# Mutating a nanobody against a TRASH domain-containing protein

The target is a TRASH domain-containing protein from the Parcubacteria group.

Target sequence: MNYSIKKQVNYSFTGAVSKTKAVLAEEGFGILTEIDVKATLKNKLDVEWDNYVILGVCNPSLAYQALQEEKEIGLFLPCNVIVYEDKGKVFVSAIIPTVAMKMIENKSLNKVASQAEEKLKKVMDKISSKNQDEKTRKVFDLVCGMELNMSDVTHAFEHEGKEYYFCSSTCKGHFVSDPDMYIGEN

Starting nanobody, numbered sequentially along the chain: QVQLVESGGGSVQAGGSLRLSCVASGDISSIFLMGWFRQAPGKEREGVAALNVIRGYTYYADSVKGRFTVSLDNAKNTVYLQMNSLKPEDTALYYCAARKRLSSDGNPGYPNFYWGQGTQVTVSA

All structures and changes in binding described here are computational predictions, not laboratory measurements.

## Around the target's Cys144 and His174

The first mutant has asparagine in place of the nanobody's Tyr59, a CDR2 residue that packs against the target's Val143, Cys144, Cys171 and His174 and hydrogen-bonds to that histidine. It comes out behind the starting design, our initial template, in the prediction. No reliable pose emerges, probably because asparagine, though able to hydrogen-bond, is too small to cover this patch.

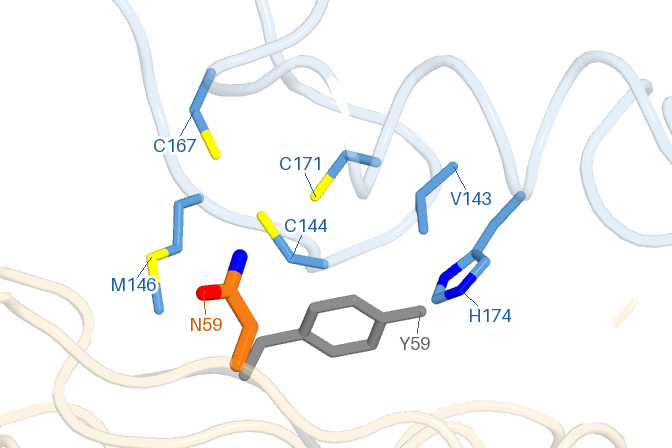
Asparagine (orange) in place of Tyr59 (gray), overlaid on the template's pose near the target's Val143, Cys144, Cys171 and His174 (blue). Only one of the repeated predictions is pictured each time, with dashes for its possible hydrogen bonds; the text follows the consensus of the predictions, so the two can differ.

Next, CDR3 takes asparagine in place of Arg99, tyrosine for Asp105, serine for Gly109 and methionine for Tyr110. On the target, Arg99 hydrogen-bonds to the backbone of Leu142 and Tyr182, Tyr110 packs against Phe140, and Asp105 and Gly109 graze Lys162 and Leu142, respectively. The prediction puts this mutant about level with the template, which stays. Asn99 finds no steady partner and the others make only glancing contact, so the lost interactions seem dispensable in this setting.

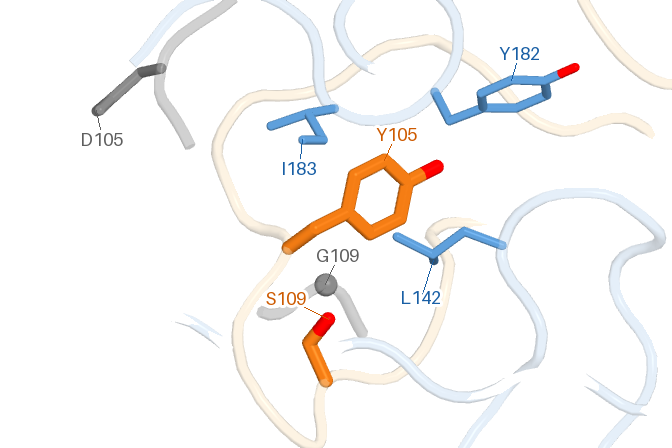
Tyrosine for Asp105 and serine for Gly109, with the target's Leu142, Tyr182 and Ile183.

Another mutant combines leucine in place of Phe32, methionine for Tyr59 and glutamine for Arg99. Phe32, in CDR1, rests on the target's Tyr182, while the other two make the contacts just described. This one falls behind, with no dependable pose. Losing two aromatic rings is a plausible cause, though the mutations cannot be separated.

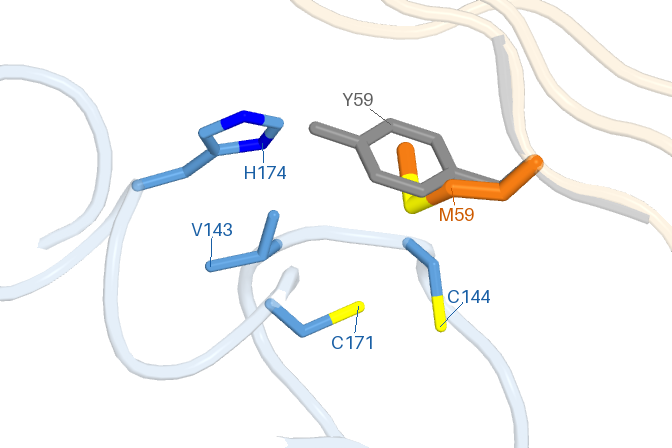
Methionine for Tyr59, overlaid near the target's Val143, Cys144, Cys171 and His174.

Valine in place of Tyr59 changes only the residue covering the target's Cys144 and His174. The template stays ahead in the prediction. The mutant cannot be placed with confidence, suggesting that hydrophobicity is insufficient without tyrosine's reach and hydroxyl.

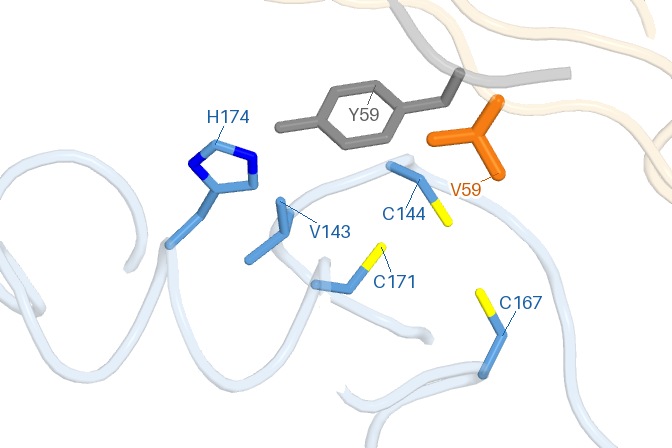
Valine for Tyr59, with the target's Val143, Cys144, Cys167, Cys171 and His174.

## CDR1 and the neighboring loops

Arginine in place of Leu33 comes with aspartate for Gly106 and glutamate for Tyr110. On the target, Leu33 of CDR1 packs against Cys144, Gly106 brushes Lys162 and Tyr164, and Tyr110 lies on Phe140. The mutant comes out behind. Its pose is uncertain, but putting charges against largely nonpolar surfaces may be costly.

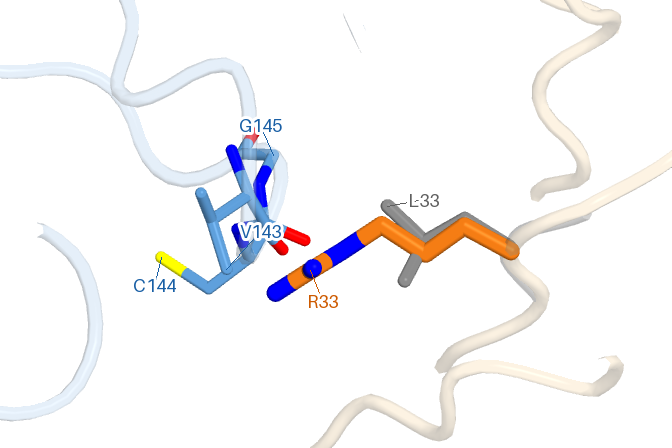
Arginine for Leu33, overlaid near the target's Val143, Cys144 and Gly145.

In CDR3, a mutant carries glutamate in place of Leu102, threonine for Ser103, tyrosine for Ser104 and valine for Phe113. Leu102 and Ser104 skim the target around Ile183, Ser103 makes a main-chain hydrogen bond with its Gly184, and Phe113 packs against its Gly145. The prediction barely moves, and the template stands. Glu102 takes over the Gly184 bond, Thr103 and Tyr104 touch only lightly, Val113 loses steady contact, and Arg99 releases the target's Tyr182. A bond between backbones can apparently pass from one residue to its neighbor.

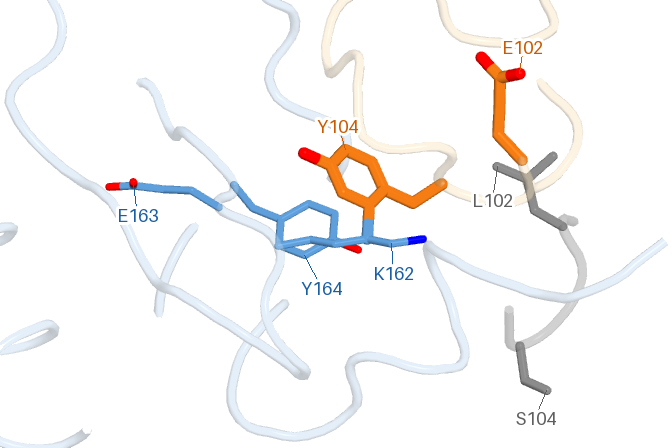
Glutamate for Leu102 and tyrosine for Ser104, with the target's Lys162, Glu163 and Tyr164.

Now aspartate stands in place of Leu33, with glutamine for Arg55 and serine for Asp105. Leu33 meets the target's Cys144 and Asp105 grazes its Lys162, while Arg55, in CDR2, forms a salt bridge with its Asp178 and leans on its Met181. This combination ends up behind, without a credible pose. Either the missing salt bridge or a carboxylate beside Cys144 could be responsible.

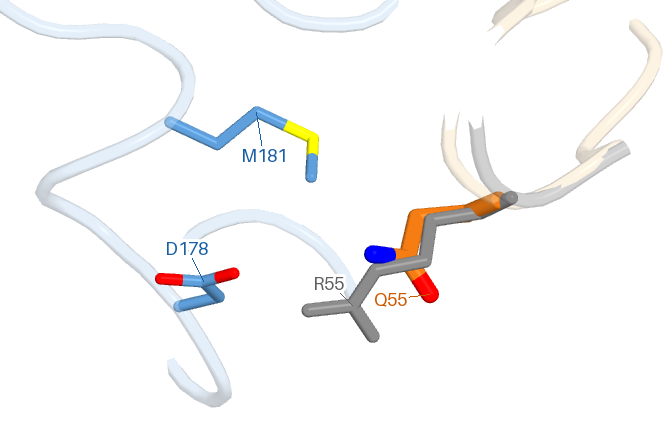
Glutamine for Arg55, overlaid near the target's Asp178 and Met181.

Glutamine in place of Leu33 is a lone mutation at the contact with the target's Cys144. It comes out ahead in the prediction and becomes the template. The pose shifts, and Gln33 hydrogen-bonds to the backbone of the target's Val143. A neutral amide probably satisfies a backbone group that leucine cannot, without the burial cost that arginine or aspartate might incur.

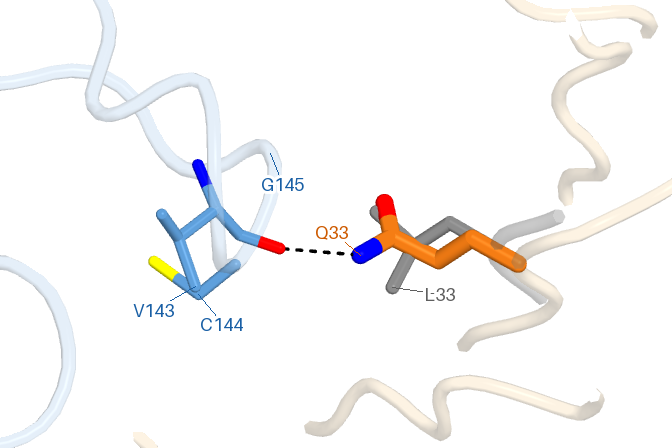
Glutamine for Leu33, with the target's Val143, Cys144 and Gly145.

## CDR3 and the target's C-terminal stretch

Onto this template go glycine in place of Leu102, alanine for Gly106 and aspartate for Asn112. Leu102 only skims the target's Ile183 to Glu185, and the other two have no steady contact. The mutant moves ahead, and all three mutations are carried forward. In a shifted pose, Gly102 makes a main-chain hydrogen bond with the target's Met181, and Ser104 packs against its Leu142. Ala106 and Asp112 touch only lightly, near the target's Lys162 and Ser18, respectively. Glycine may let the loop settle differently, but no single mutation can be credited.

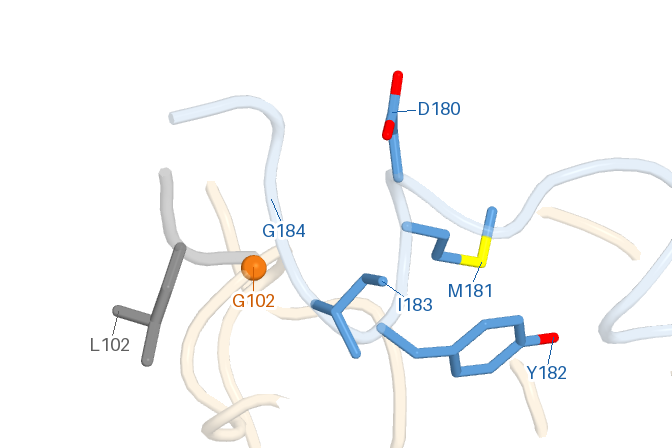
Glycine for Leu102, with the target's Asp180 through Gly184.

Lysine in place of Arg101 alters a CDR3 residue that just reaches the target's Met181. The two designs come out about even, so arginine stays. Lysine makes the same faint contact, as might be expected of another long, positive side chain.

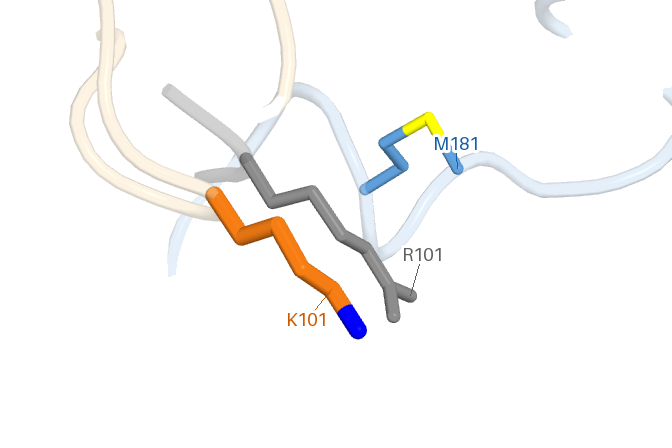
Lysine for Arg101, beside the target's Met181.

The next mutant has tryptophan in place of Tyr59, tyrosine for Ser104 and threonine for Pro108. Tyr59 holds its patch around the target's His174, Ser104 meets the target's Leu142 and the backbone of its Tyr182, and Pro108 brushes its Asn10. The prediction places the mutant behind. Trp59 packs against the target's Cys144 and Met146 but gives up Val143, Cys171 and His174, so a larger ring seems a poor fit. Tyr104 lies on the target's Leu142 and Ile183 without the backbone bond, Thr108 loses touch, and Gln33 gains a bond to the target's Cys144 backbone.

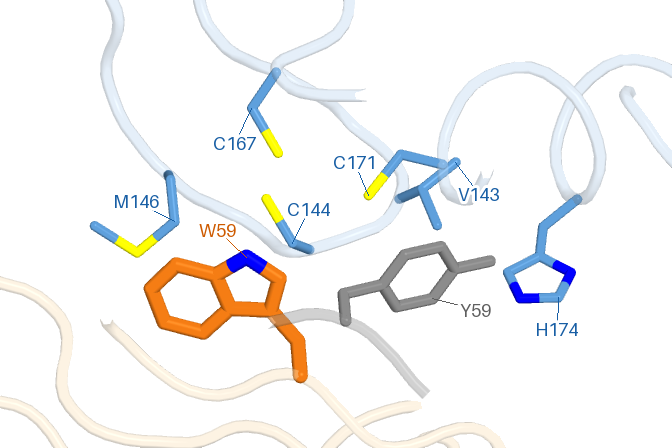
Tryptophan for Tyr59, with the target's Cys144, Met146, Cys171 and His174.

Further along CDR3, glycine in place of Asp105 joins tyrosine for Ala106, arginine for Asn107 and glutamate for Tyr110. On the target, Asp105 now hydrogen-bonds to Ser12 and the Gly15 backbone, and Ala106 grazes Lys162, Tyr164 and Ile183. Asn107 bonds to the target's Glu163 backbone, and Tyr110 packs against its Ser18, Lys19 and Phe140. This mutant also trails the template. The pose shifts, bringing Tyr106 and Arg107 onto the target's Phe140, while Gly105 and Glu110 disengage and Gly102, Ser104 and Pro111 lose contacts. The new packing apparently fails to repay those losses.

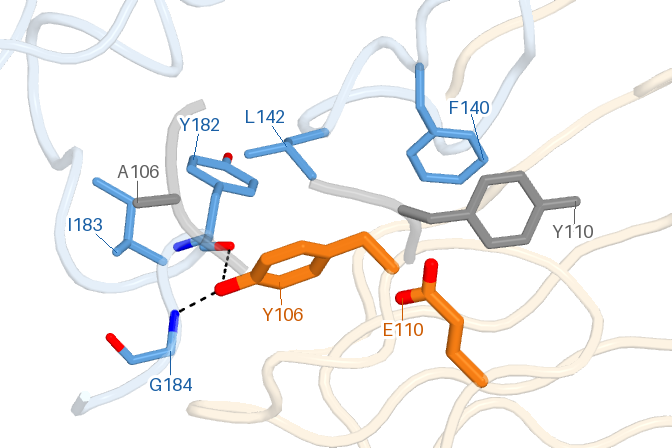
Tyrosine for Ala106 and glutamate for Tyr110, with the target's Phe140, Leu142, Tyr182 and Ile183.

Histidine in place of Tyr57 is combined with leucine for Gly102 and serine for both Asp105 and Asn107. Tyr57, in CDR2, packs against the target's His174, while the others hydrogen-bond to its Met181, Ser12 and Gly15, and Glu163, respectively. The mutant comes out far behind in the prediction. No trustworthy pose remains, perhaps because CDR2 and CDR3 are disturbed together.

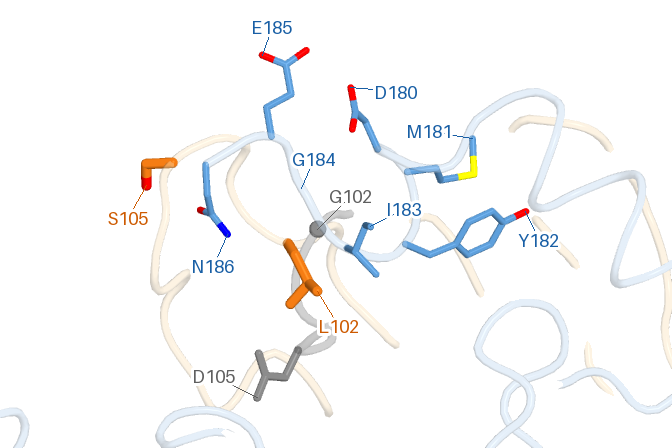
Leucine for Gly102 and serine for Asp105, with the target's Asp180 through Asn186.

Another combination puts lysine in place of Arg101, leucine for Gly102, glycine for Ala106 and aspartate for Asn107. Arg101 and Ala106 touch the target lightly, while Gly102 and Asn107 bond to the backbone of its Met181 and Glu163. This mutant comes out ahead and becomes the template.

The pose shifts again. Lys101 lies along the target's Met181 to Gly184 and hydrogen-bonds to its Asp180 backbone and Asn186. Leu102 packs against the target's Leu142 and pairs backbones with its Tyr182 and Gly184. The backbones of Gly106 and Ser104 bond to the target's Lys162, while Asp107 merely grazes its Arg137 and Tyr110 leaves its Phe140. Since Lys101 alone made little difference, and Leu102 and Gly106 restore starting residues, the gain probably reflects how the whole loop sits.

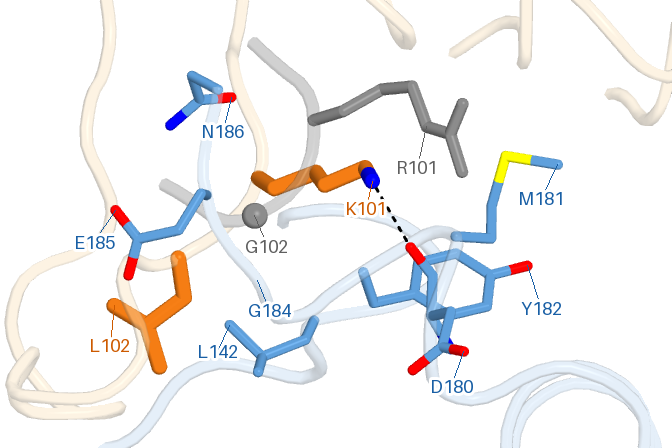
Lysine for Arg101 and leucine for Gly102, with the target's Leu142, Asp180, Met181, Tyr182 and Gly184.

## CDR2 and the base of CDR3

Tryptophan in place of Arg55 accompanies histidine for Tyr59, leucine for Ser104 and glycine for Asp105. On the target, Arg55 pairs with Asp178, Tyr59 covers the His174 patch, Ser104 bonds to Lys162, and Asp105 makes only light contact. The prediction leaves this mutant far behind, with no convincing pose. Removing both the salt bridge and the tyrosine is a likely reason.

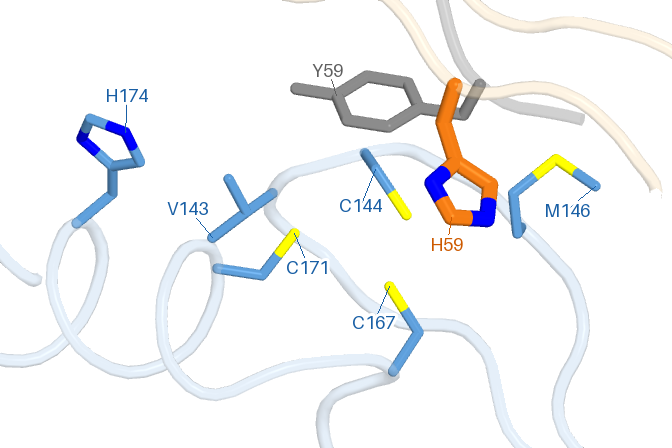
Histidine for Tyr59, overlaid near the target's Val143, Cys144, Cys171 and His174.

Phenylalanine in place of Arg99 comes with alanine for Gly106 and serine for Tyr114. Arg99 packs against the target's Leu142 and bonds to its backbone, Gly106 bonds to its Lys162, and Tyr114 has no steady partner. The mutant lands behind. Phe99 moves onto the target's Cys144 and Gly145, Ala106 keeps its bond, and Ser114 remains unengaged. Lys100, Lys101 and Phe113 lose some packing, though Ala61 gains the target's Met146. Because asparagine at 99 was tolerated earlier, the ring may be unsettling CDR3, but it is not tested alone.

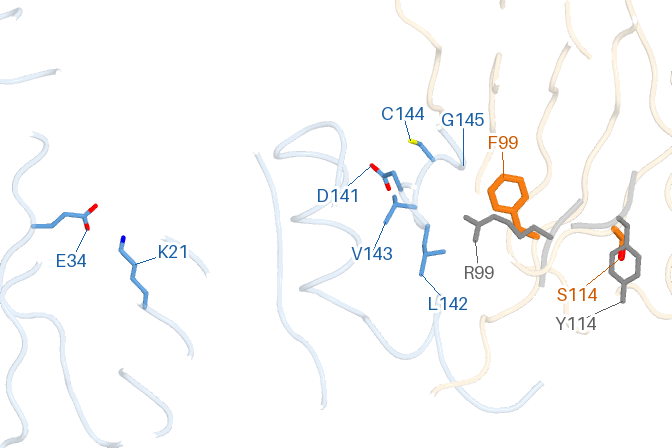
Phenylalanine for Arg99 and serine for Tyr114, with the target's Leu142 through Gly145.

## What the target wants from a binder

The best design carries Gln33, Lys101, Asp107 and Asp112. It comes out far ahead of the start in the prediction, with a moderately confident interface.

Final sequence: QVQLVESGGGSVQAGGSLRLSCVASGDISSIFQMGWFRQAPGKEREGVAALNVIRGYTYYADSVKGRFTVSLDNAKNTVYLQMNSLKPEDTALYYCAARKKLSSDGDPGYPDFYWGQGTQVTVSA

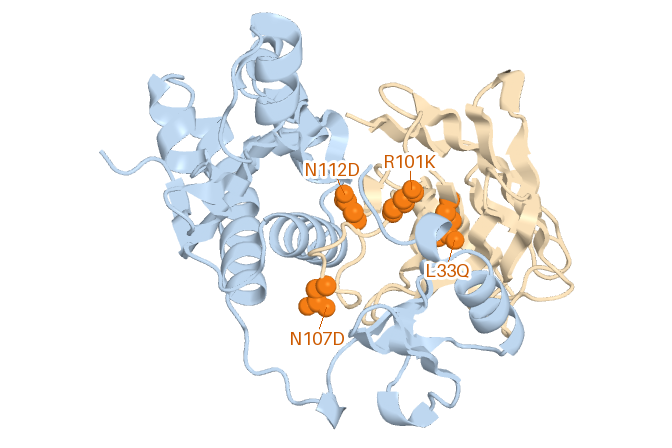
The final complex, with the target pale blue, the nanobody pale orange and side chains that differ from the start as orange spheres.

The predictions favor tyrosine at nanobody position 59, spanning the target's Val143, Cys144, Cys171 and His174; every mutant replacing it falls behind. At 33 they favor a neutral amide that can reach the target's Val143 backbone. On weaker evidence from combined mutations, they favor keeping Arg55 opposite the target's Asp178, Tyr57 on its His174 and Phe32 on its Met181 and Tyr182.

For CDR3, they favor a loop that follows the target's C-terminal backbone, with a long Lys101, a nonpolar Leu102 against the target's Leu142, and backbone bonds from 104 and 106 to its Lys162. Pro111 and Phe113 cover the target's Phe140, while Tyr110 reaches its Tyr11 and Lys19. Charges at 33, glutamate at 110 and phenylalanine at 99 appear only in combinations that fall behind, so they are best avoided, though none is isolated as the cause.